Nanobody changes against a lysozyme

The target is lysozyme from Faecalibacterium prausnitzii, possibly a single domain of it: MSSLLDLANSEFEYEGQASYDRKQNLLQQLRLLTSTRKGSVPLDRDLGLDFSFVDRPIGVVRSLYAAQITEAISKYIPSLKIVEIKWSGGADGHFYPRVVVSDAG

The starting nanobody binder, numbered sequentially like the target rather than by an antibody scheme: QVQLVESGGGSVQAGGSLRLSCAASGVTDNILAMGWFRQAPGKQREFVAAIIVGSPLTYYADSVKGRFTITRDNAKNTMYLQMDSLKPEDTAVYYCNAYRRDGPRIYRFYWGQGTQVTVSS

Predicted complex (target, then binder):
Amino acid sequence: MSSLLDLANSEFEYEGQASYDRKQNLLQQLRLLTSTRKGSVPLDRDLGLDFSFVDRPIGVVRSLYAAQITEAISKYIPSLKIVEIKWSGGADGHFYPRVVVSDAG
Amino acid sequence: QVQLVESGGGSVQAGGSLRLSCAASGVTDNILAMGWFRQAPGKQREFVAAIIVGSPLTYYADSVKGRFTITRDNAKNTMYLQMDSLKPEDTAVYYCNAYRRDGPRIYRFYWGQGTQVTVSS
């Protein structure tokens, strides 16, 4: 990869009417979900993401990331759904996903 | 143990259209994404398009954006690739692919047999 892909530091946007406190709680749950390596939590080894695919071509990496986070949100934060994922690079040359979510219902 | 069956390949002239289909059968729960790859003679297999199960997300290789559209019929477990404005460079064997979670930390790709697409000048 010509740019360093940083999937563990995904950014999140919430499109909804939740209170400030609930919005902050949801964003923290999302950060925990994407920053946790799958298998690293003893009492819930399914929590987190598996980034073993980061060396594949970018189209594949984006697709696999999207697939995993869709499944993880469905399981752990089912009140939310994904609207889109925006992919952008930072000034430091890192490439970050920005995940836009809304209320599922 | 997912079985993928492709159809819809064939020959067309440049500028024409084709629609590929991929029907998934067997153990189809926990399929996280489906997609298409292609391989031209003498080249490595390359990513074409993917659709995510459970969200509205789709992804395309730059070379096909605006010309190809991937869709999925959830009721039939069937994925489609509409290919418009075809170019000779699109000539390849197209493979259907499914990305499935087979266990807690086990992710597996399943592949179809491939279908030939030939675009003549």

All structures and outcomes here are computed, not measured, with each change judged by how a prediction model scores the interface.

Round 1. Problem: What does L57G+Y99F+R101I+Y107R, spanning CDR2 and CDR3, do to the starting baseline? Solution: The variant scores far below it. In the baseline, Leu57 lies against the target's Ile82, Glu84 and Ile85, Tyr99 hydrogen-bonds to its Gln68, Arg101 forms a salt bridge with its Glu71, and Tyr107 touches its Asp50 and Gln68. The model cannot place the variant reliably, perhaps because nonpolar packing and polar pairing are stripped away together.

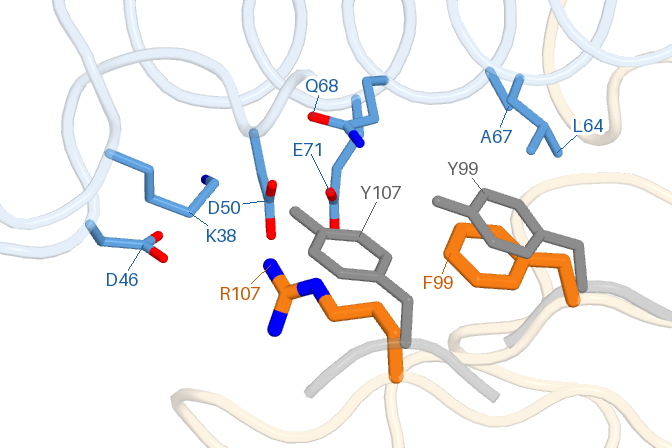
Y107R and Y99F overlaid on the baseline pose near the target's Asp50 and Gln68, with old side chains gray, new ones orange and target residues blue. Throughout, dashed lines are the polar contacts of just the one model drawn; the description keeps to bonds found in a majority of the models.

Round 2. Problem: How does A50S+F109L, in CDR2 and CDR3, compare? Solution: Predicted affinity holds about level, and the baseline stays. Ser50's hydroxyl gains a hydrogen bond to the target's Ser63, which alanine only grazed. Phe109 rested on the target's Arg56 and Leu64, whereas leucine merely brushes Arg56. The binder's Tyr107 also gains Lys38 as a partner while its Phe47 loses Val60, so gains and losses may cancel.

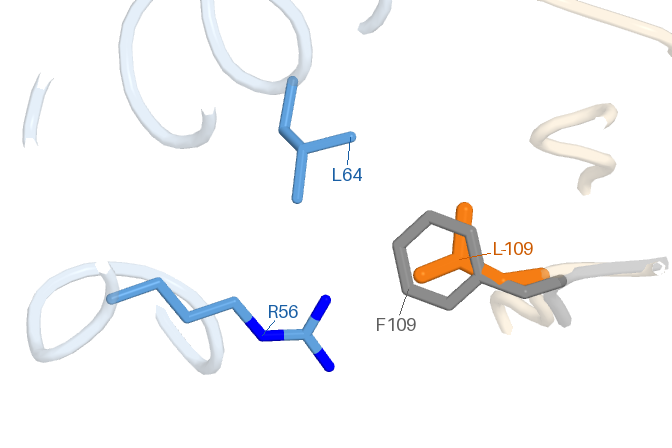
F109L beside the target's Arg56 and Leu64.

Round 3. Problem: What follows from Y59K+Y107F, in CDR2 and CDR3? Solution: Predicted affinity falls steeply, and the docking becomes uncertain. Tyr59 covers the target's Arg62, Ser63, Ala66 and Trp87. Lysine would trade that broad ring for a positive charge near Arg62, a plausible cause, though Tyr107 loses its hydroxyl at the same time.

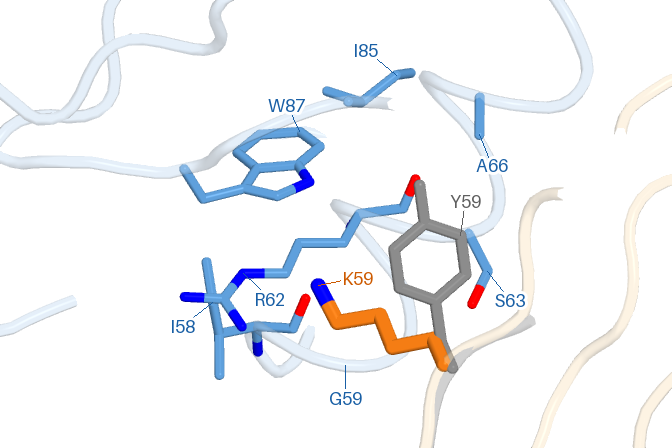
Y59K overlaid on the baseline pose near the target's Arg62, Ser63 and Trp87.

Round 4. Problem: Where does Y107V+F109Y, both in CDR3, leave the design? Solution: It is roughly equal by the score and is not adopted. The short Val107 gives up the target's Asp50 and Gln68, and Tyr109 keeps its Leu64 but not Arg56. The binder also loses the hydrogen bond from Tyr99 to Gln68 and the contact from Arg105 to Lys38. These contacts appear dispensable here.

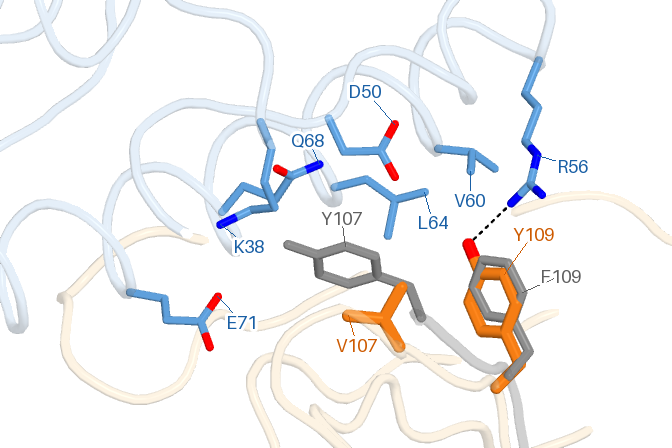
F109Y and Y107V with the target's Asp50, Arg56, Leu64 and Gln68.

Round 5. Problem: What is the effect of V53I+L57F, both in CDR2? Solution: The pair scores below the baseline. Residue 53 skims the target's Thr70 either way. Phe57 keeps leucine's partners on the target strand and adds Val83, while the binder's Tyr107 picks up Lys38. The contacts do not explain the decline.

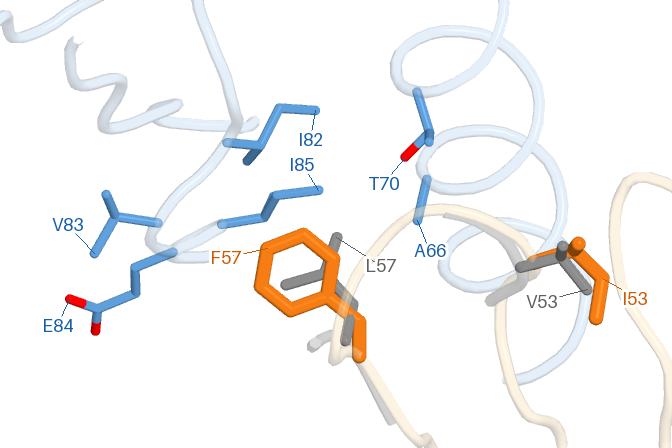
L57F and V53I near the target's Thr70 and Ile82 to Ile85.

Round 6. Problem: How do the CDR3 histidines of R101H+Y107H fare? Solution: Predicted affinity hardly moves, so the baseline remains. His101 replaces the salt bridge to the target's Glu71 with hydrogen bonds to both Glu71 and Asp46, while His107 leaves the target's Asp50 and Gln68 for Lys38. Hydrogen bonding to these acids may substitute for a full charge.

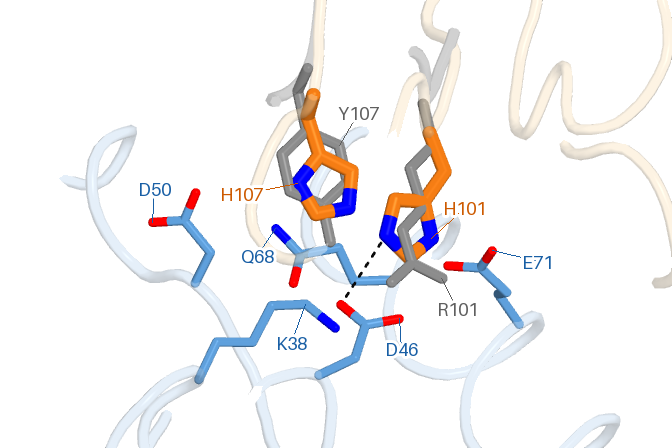
Y107H and R101H among the target's Lys38, Asp46 and Glu71.

Round 7. Problem: What happens with L32Y+F109Q, in CDR1 and CDR3? Solution: The variant is far inferior by the score and has no dependable binding geometry. Leu32 sits against the target's Glu71, where tyrosine may be too bulky. Glutamine also removes Phe109's ring from the target's Arg56 and Leu64, although leucine there was tolerated in round 2.

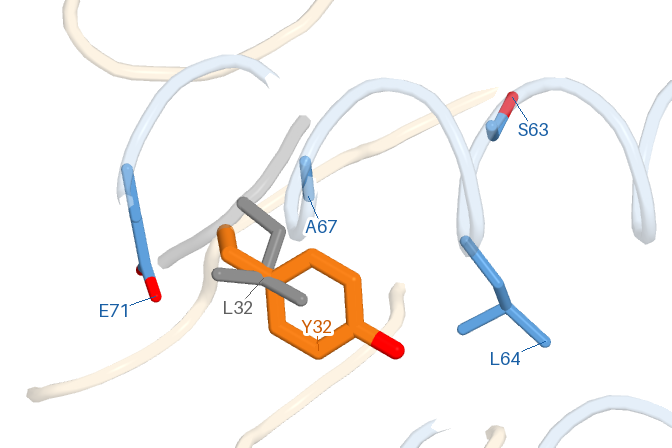
L32Y near the target's Ala67 and Glu71.

Round 8. Problem: What does S55A+P104A+I106N+F109H do across CDR2 and CDR3? Solution: Predicted affinity rises, making this the new baseline. His109 keeps phenylalanine's contact with the target's Leu64 and now hydrogen-bonds to its Arg56, a dual role that suits a polar ring. Ala55 still touches the target's Thr70, without serine's hydrogen bond. Residue 104 stays marginal, 106 stays out of steady contact, and Tyr107 gains the target's Lys38. His109 may contribute, but its effect is not isolated.

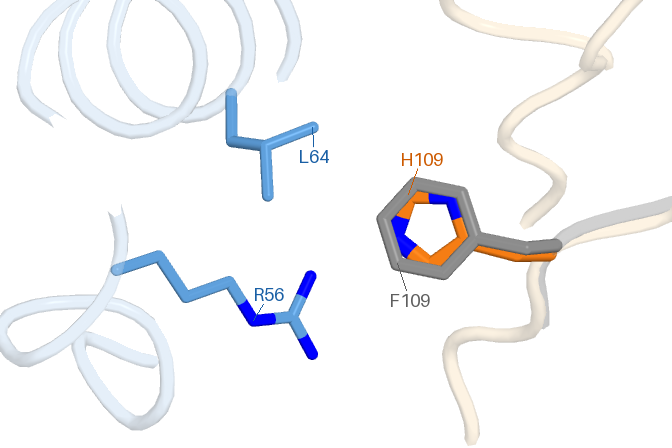
F109H with the target's Arg56 and Leu64.

Round 9. Problem: How does A50P+A104L, in CDR2 and CDR3, compare? Solution: It scores about even and is left aside. Where alanines made glancing contacts, Pro50 now meets the target's Ser63, and Leu104 its Lys38, Arg45 and Asp46. The binder's Arg101 gains a salt bridge to Asp46 but nears the positive Lys38, and its Arg105 nears Arg37. Repulsion and lost packing at binder positions 59, 101 and 107 may offset the gains.

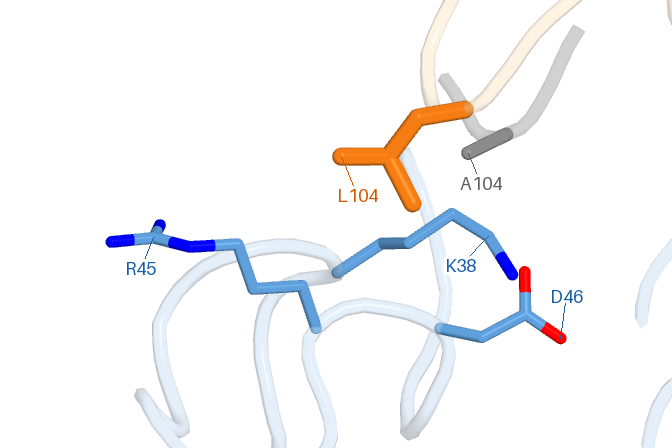
A104L beside the target's Lys38, Arg45 and Asp46.

Round 10. Problem: What comes of I52L+Y59I+Y99L+Y107F, in CDR2 and CDR3? Solution: It scores far below the baseline, with no trustworthy placement. Ile52 fits against the target's helical Ser63, Ala66, Ala67 and Thr70, and Tyr59 and Tyr99 lie along the same helix. Reshaping all three probably spoils the fit, while Tyr99 and Tyr107 also lose their hydroxyls.

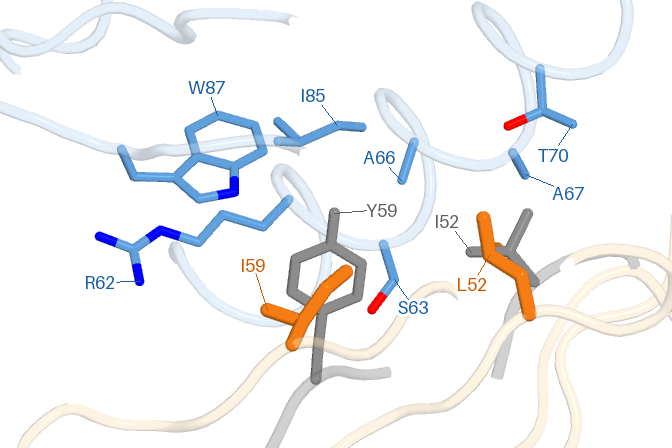
I52L and Y59I near the target's Arg62, Ser63, Ala66 and Thr70.

Round 11. Problem: What is the result of A33L+R101K, in CDR1 and CDR3? Solution: The pair is superior by the score and becomes the baseline. Ala33 scarcely reached the target's Ala67, whereas leucine settles on both Ala67 and Ser63, although Ile52 loses Ser63. Lys101 keeps the salt bridge to the target's Glu71 and adds one to Asp46, which Ala104 now touches too. Fuller packing and the extra charge pairing may outweigh Lys101's nearness to the target's Lys38 and Lys75.

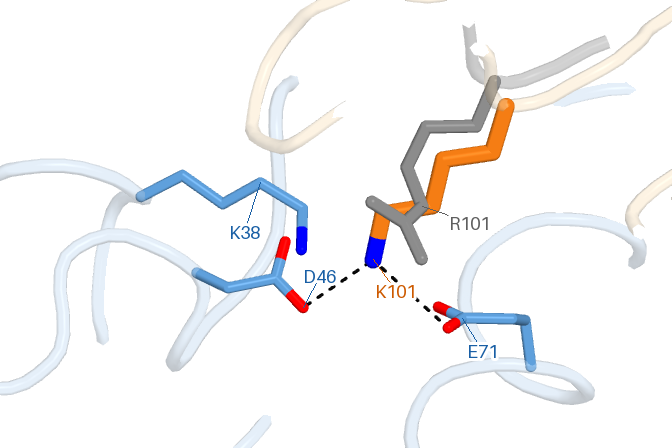
R101K among the target's Lys38, Asp46 and Glu71.

Round 12. Problem: How does V53I+R105G, in CDR2 and CDR3, perform? Solution: It scores above the baseline, and both changes carry forward. Arg105 lay against the target's Lys38 and Gly39, while glycine only brushes Lys38 and Asp46. Removing a positive charge beside Lys38 may relieve repulsion. Ile53, like valine, just grazes the target's Thr70, but Ile52 regains Ser63 as Ala104 lets go of Asp46, so either change could matter.

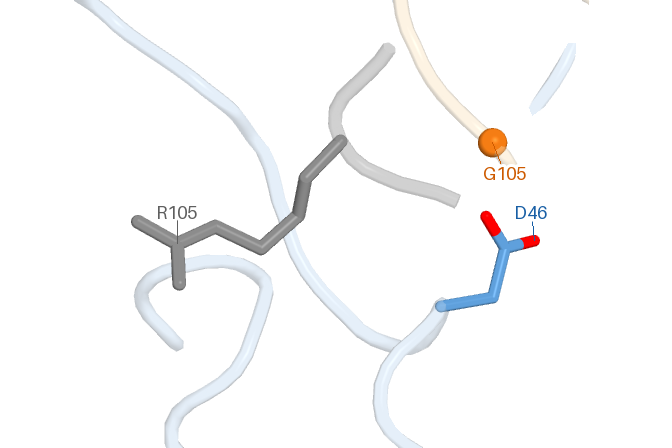
R105G near the target's Asp46, with the earlier binder overlaid on the variant's pose.

Round 13. Problem: What does L33Y+I52N do in CDR1 and CDR2? Solution: Predicted affinity falls sharply, and the model finds no convincing arrangement. Leu33 and Ile52 share the target's Ser63 and Ala67. Tyrosine may crowd this patch of small side chains, and asparagine's amide suits its alanines poorly.

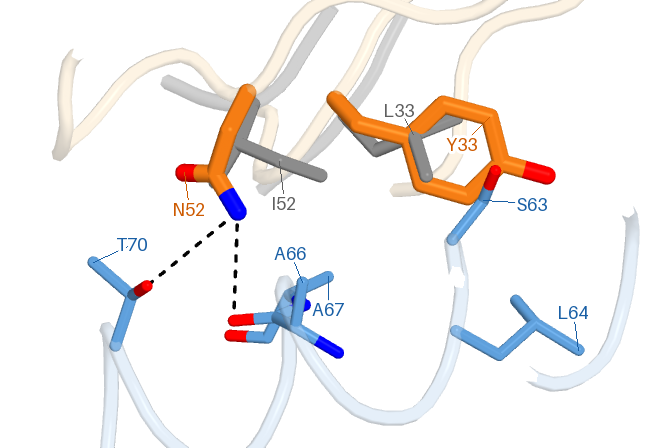
I52N and L33Y facing the target's Ser63, Ala66 and Ala67.

Round 14. Problem: How does L32F+I52W+L57Y+Y59I, across CDR1 and CDR2, compare? Solution: It is greatly inferior by the score, and its position is unresolved. Three aliphatic residues become larger aromatics, at the target's Ala67 and Glu71, its central helix face, and its strand around Ile82. Meanwhile Tyr59's ring leaves the target's Arg62. Crowding is plausible, but no single change can be blamed.

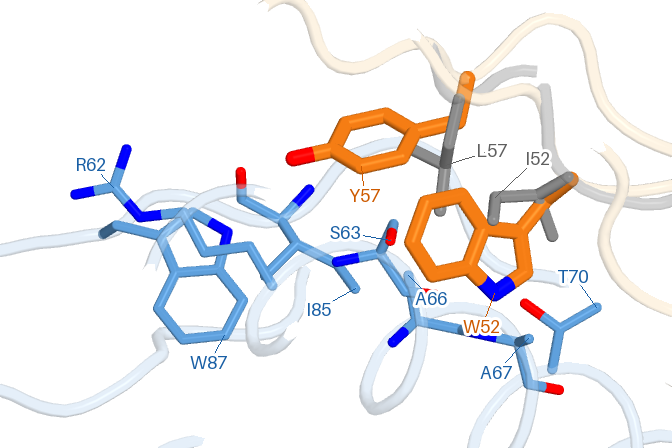
L57Y and I52W overlaid on the baseline pose near the target's Ala66, Thr70 and Ile85.

Round 15. Problem: What follows from L33P+L57E, in CDR1 and CDR2? Solution: The variant scores far below the baseline and cannot be docked with confidence. Proline removes Leu33's reach to the target's Ser63 and Ala67 and may distort the backbone. Glu57 would put a negative charge where leucine met the target's Ile82, Ile85 and likewise negative Glu84.

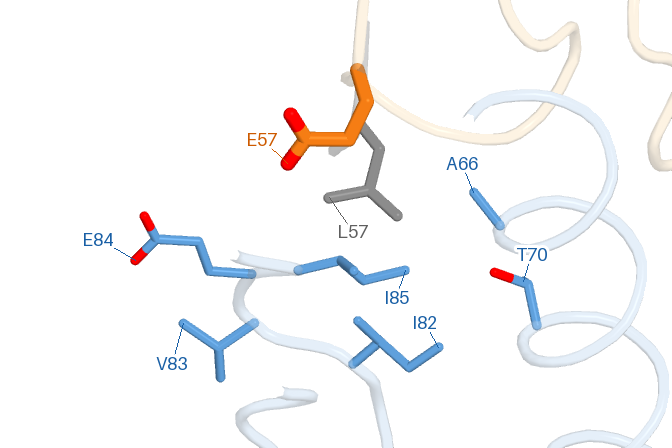
L57E beside the target's Ile82, Glu84 and Ile85.

Round 16. Problem: What is the effect of G54F+Y59G within CDR2? Solution: Predicted affinity falls a long way, leaving the pose in doubt. Gly54 passes lightly by the target's Thr70, where a ring may not fit. Glycine at 59 removes the side chain covering the target's Arg62, Ser63 and Ala66. Either could be responsible.

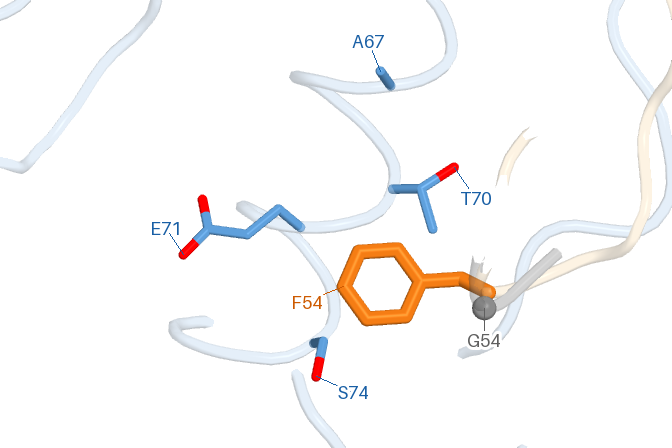
G54F overlaid on the baseline pose near the target's Thr70 and Glu71.

Round 17. Problem: Where does G54S+P56A, also in CDR2, leave the design? Solution: It is inferior by the score. Ser54 skims the target's Thr70 as glycine did, while Ala56 loses proline's faint contact with its Ile82 and Val83. The binder's Ile52 also loses Ser63, and its Ala55 loses Thr70. This suggests that the glycine, the proline or both shape the loop that positions these neighbors.

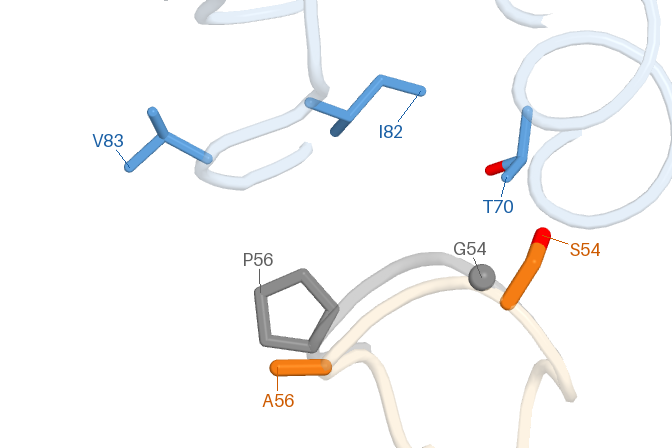
G54S and P56A near the target's Thr70, Ile82 and Val83.

Round 18. Problem: How does I52H+H109I, in CDR2 and CDR3, fare? Solution: It scores far below the baseline, with no reliable complex. A polar ring replaces Ile52 against the target's Ala66 and Ala67, and Ile109 cannot make histidine's hydrogen bond to the target's Arg56. Since position 109 has tolerated several side chains, 52 is the likelier cause.

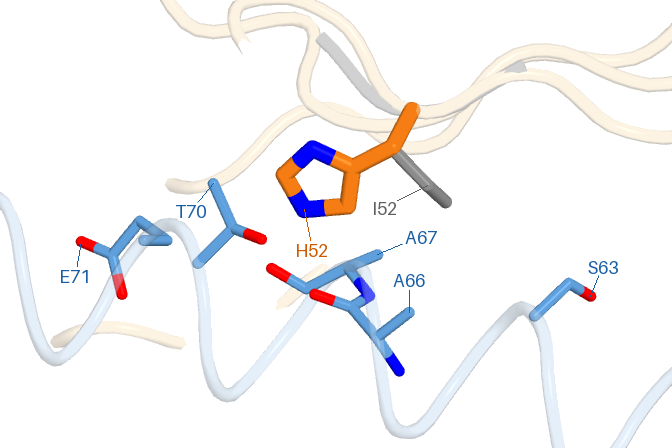
I52H overlaid on the baseline pose near the target's Ser63, Ala66, Ala67 and Thr70.

Round 19. Problem: What happens with L32V+I52K, in CDR1 and CDR2? Solution: Predicted affinity falls heavily, and the binder's placement is unclear. Valine shortens the side chain that meets the target's Ala67 and Glu71. Lysine would bring a charge onto the uncharged patch covered by Ile52, probably at a cost in lost hydration.

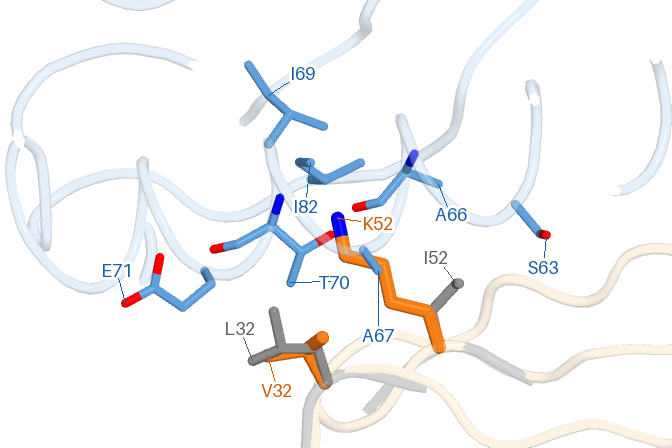
I52K and L32V overlaid on the baseline pose near the target's Ala67, Thr70 and Glu71.

The best design is the baseline from round 12, carrying A33L+V53I+S55A+R101K+P104A+R105G+I106N+F109H. It scores far above the start, with a confidently predicted interface.

Its sequence is: QVQLVESGGGSVQAGGSLRLSCAASGVTDNILLMGWFRQAPGKQREFVAAIIIGAPLTYYADSVKGRFTITRDNAKNTMYLQMDSLKPEDTAVYYCNAYRKDGAGNYRHYWGQGTQVTVSS

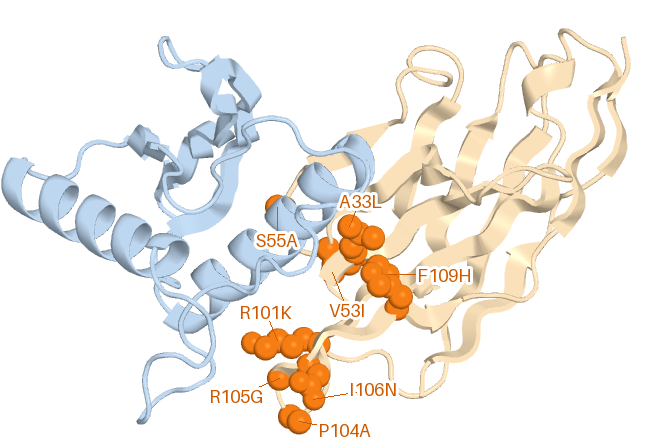
The final complex, with the target pale blue, the binder pale orange and side chains that differ from the start as orange spheres.

The predictions favor close, mostly nonpolar coverage of the target's helix from Gly59 to Glu71. The binder supplies aliphatic Leu32, Leu33 and Ile52 around the target's Ala67, with Tyr59 over Arg62 and Tyr99 over Leu64. Its framework Phe37 and Phe47, never varied, cover Val60, and its Leu57 covers the strand from Ile82 to Ile85.

Around this core, the predictions favor polar partners: Lys101 between the target's Asp46 and Glu71, and His109 bonding to its Arg56. Tyr107 hydrogen-bonds to the target's Lys38 in the final model, but positions 101, 107 and 109 all tolerate some alternatives.

The predictions argue against extra bulk or charge on the helix's small residues, remodelling Gly54 and Pro56, and possibly arginine at 105 beside the target's Lys38. Every variant replacing the binder's Leu32, Ile52, Leu57, Tyr59 or Tyr99 scores below its baseline. Changes always come in groups, however, so each residue's individual role remains an inference.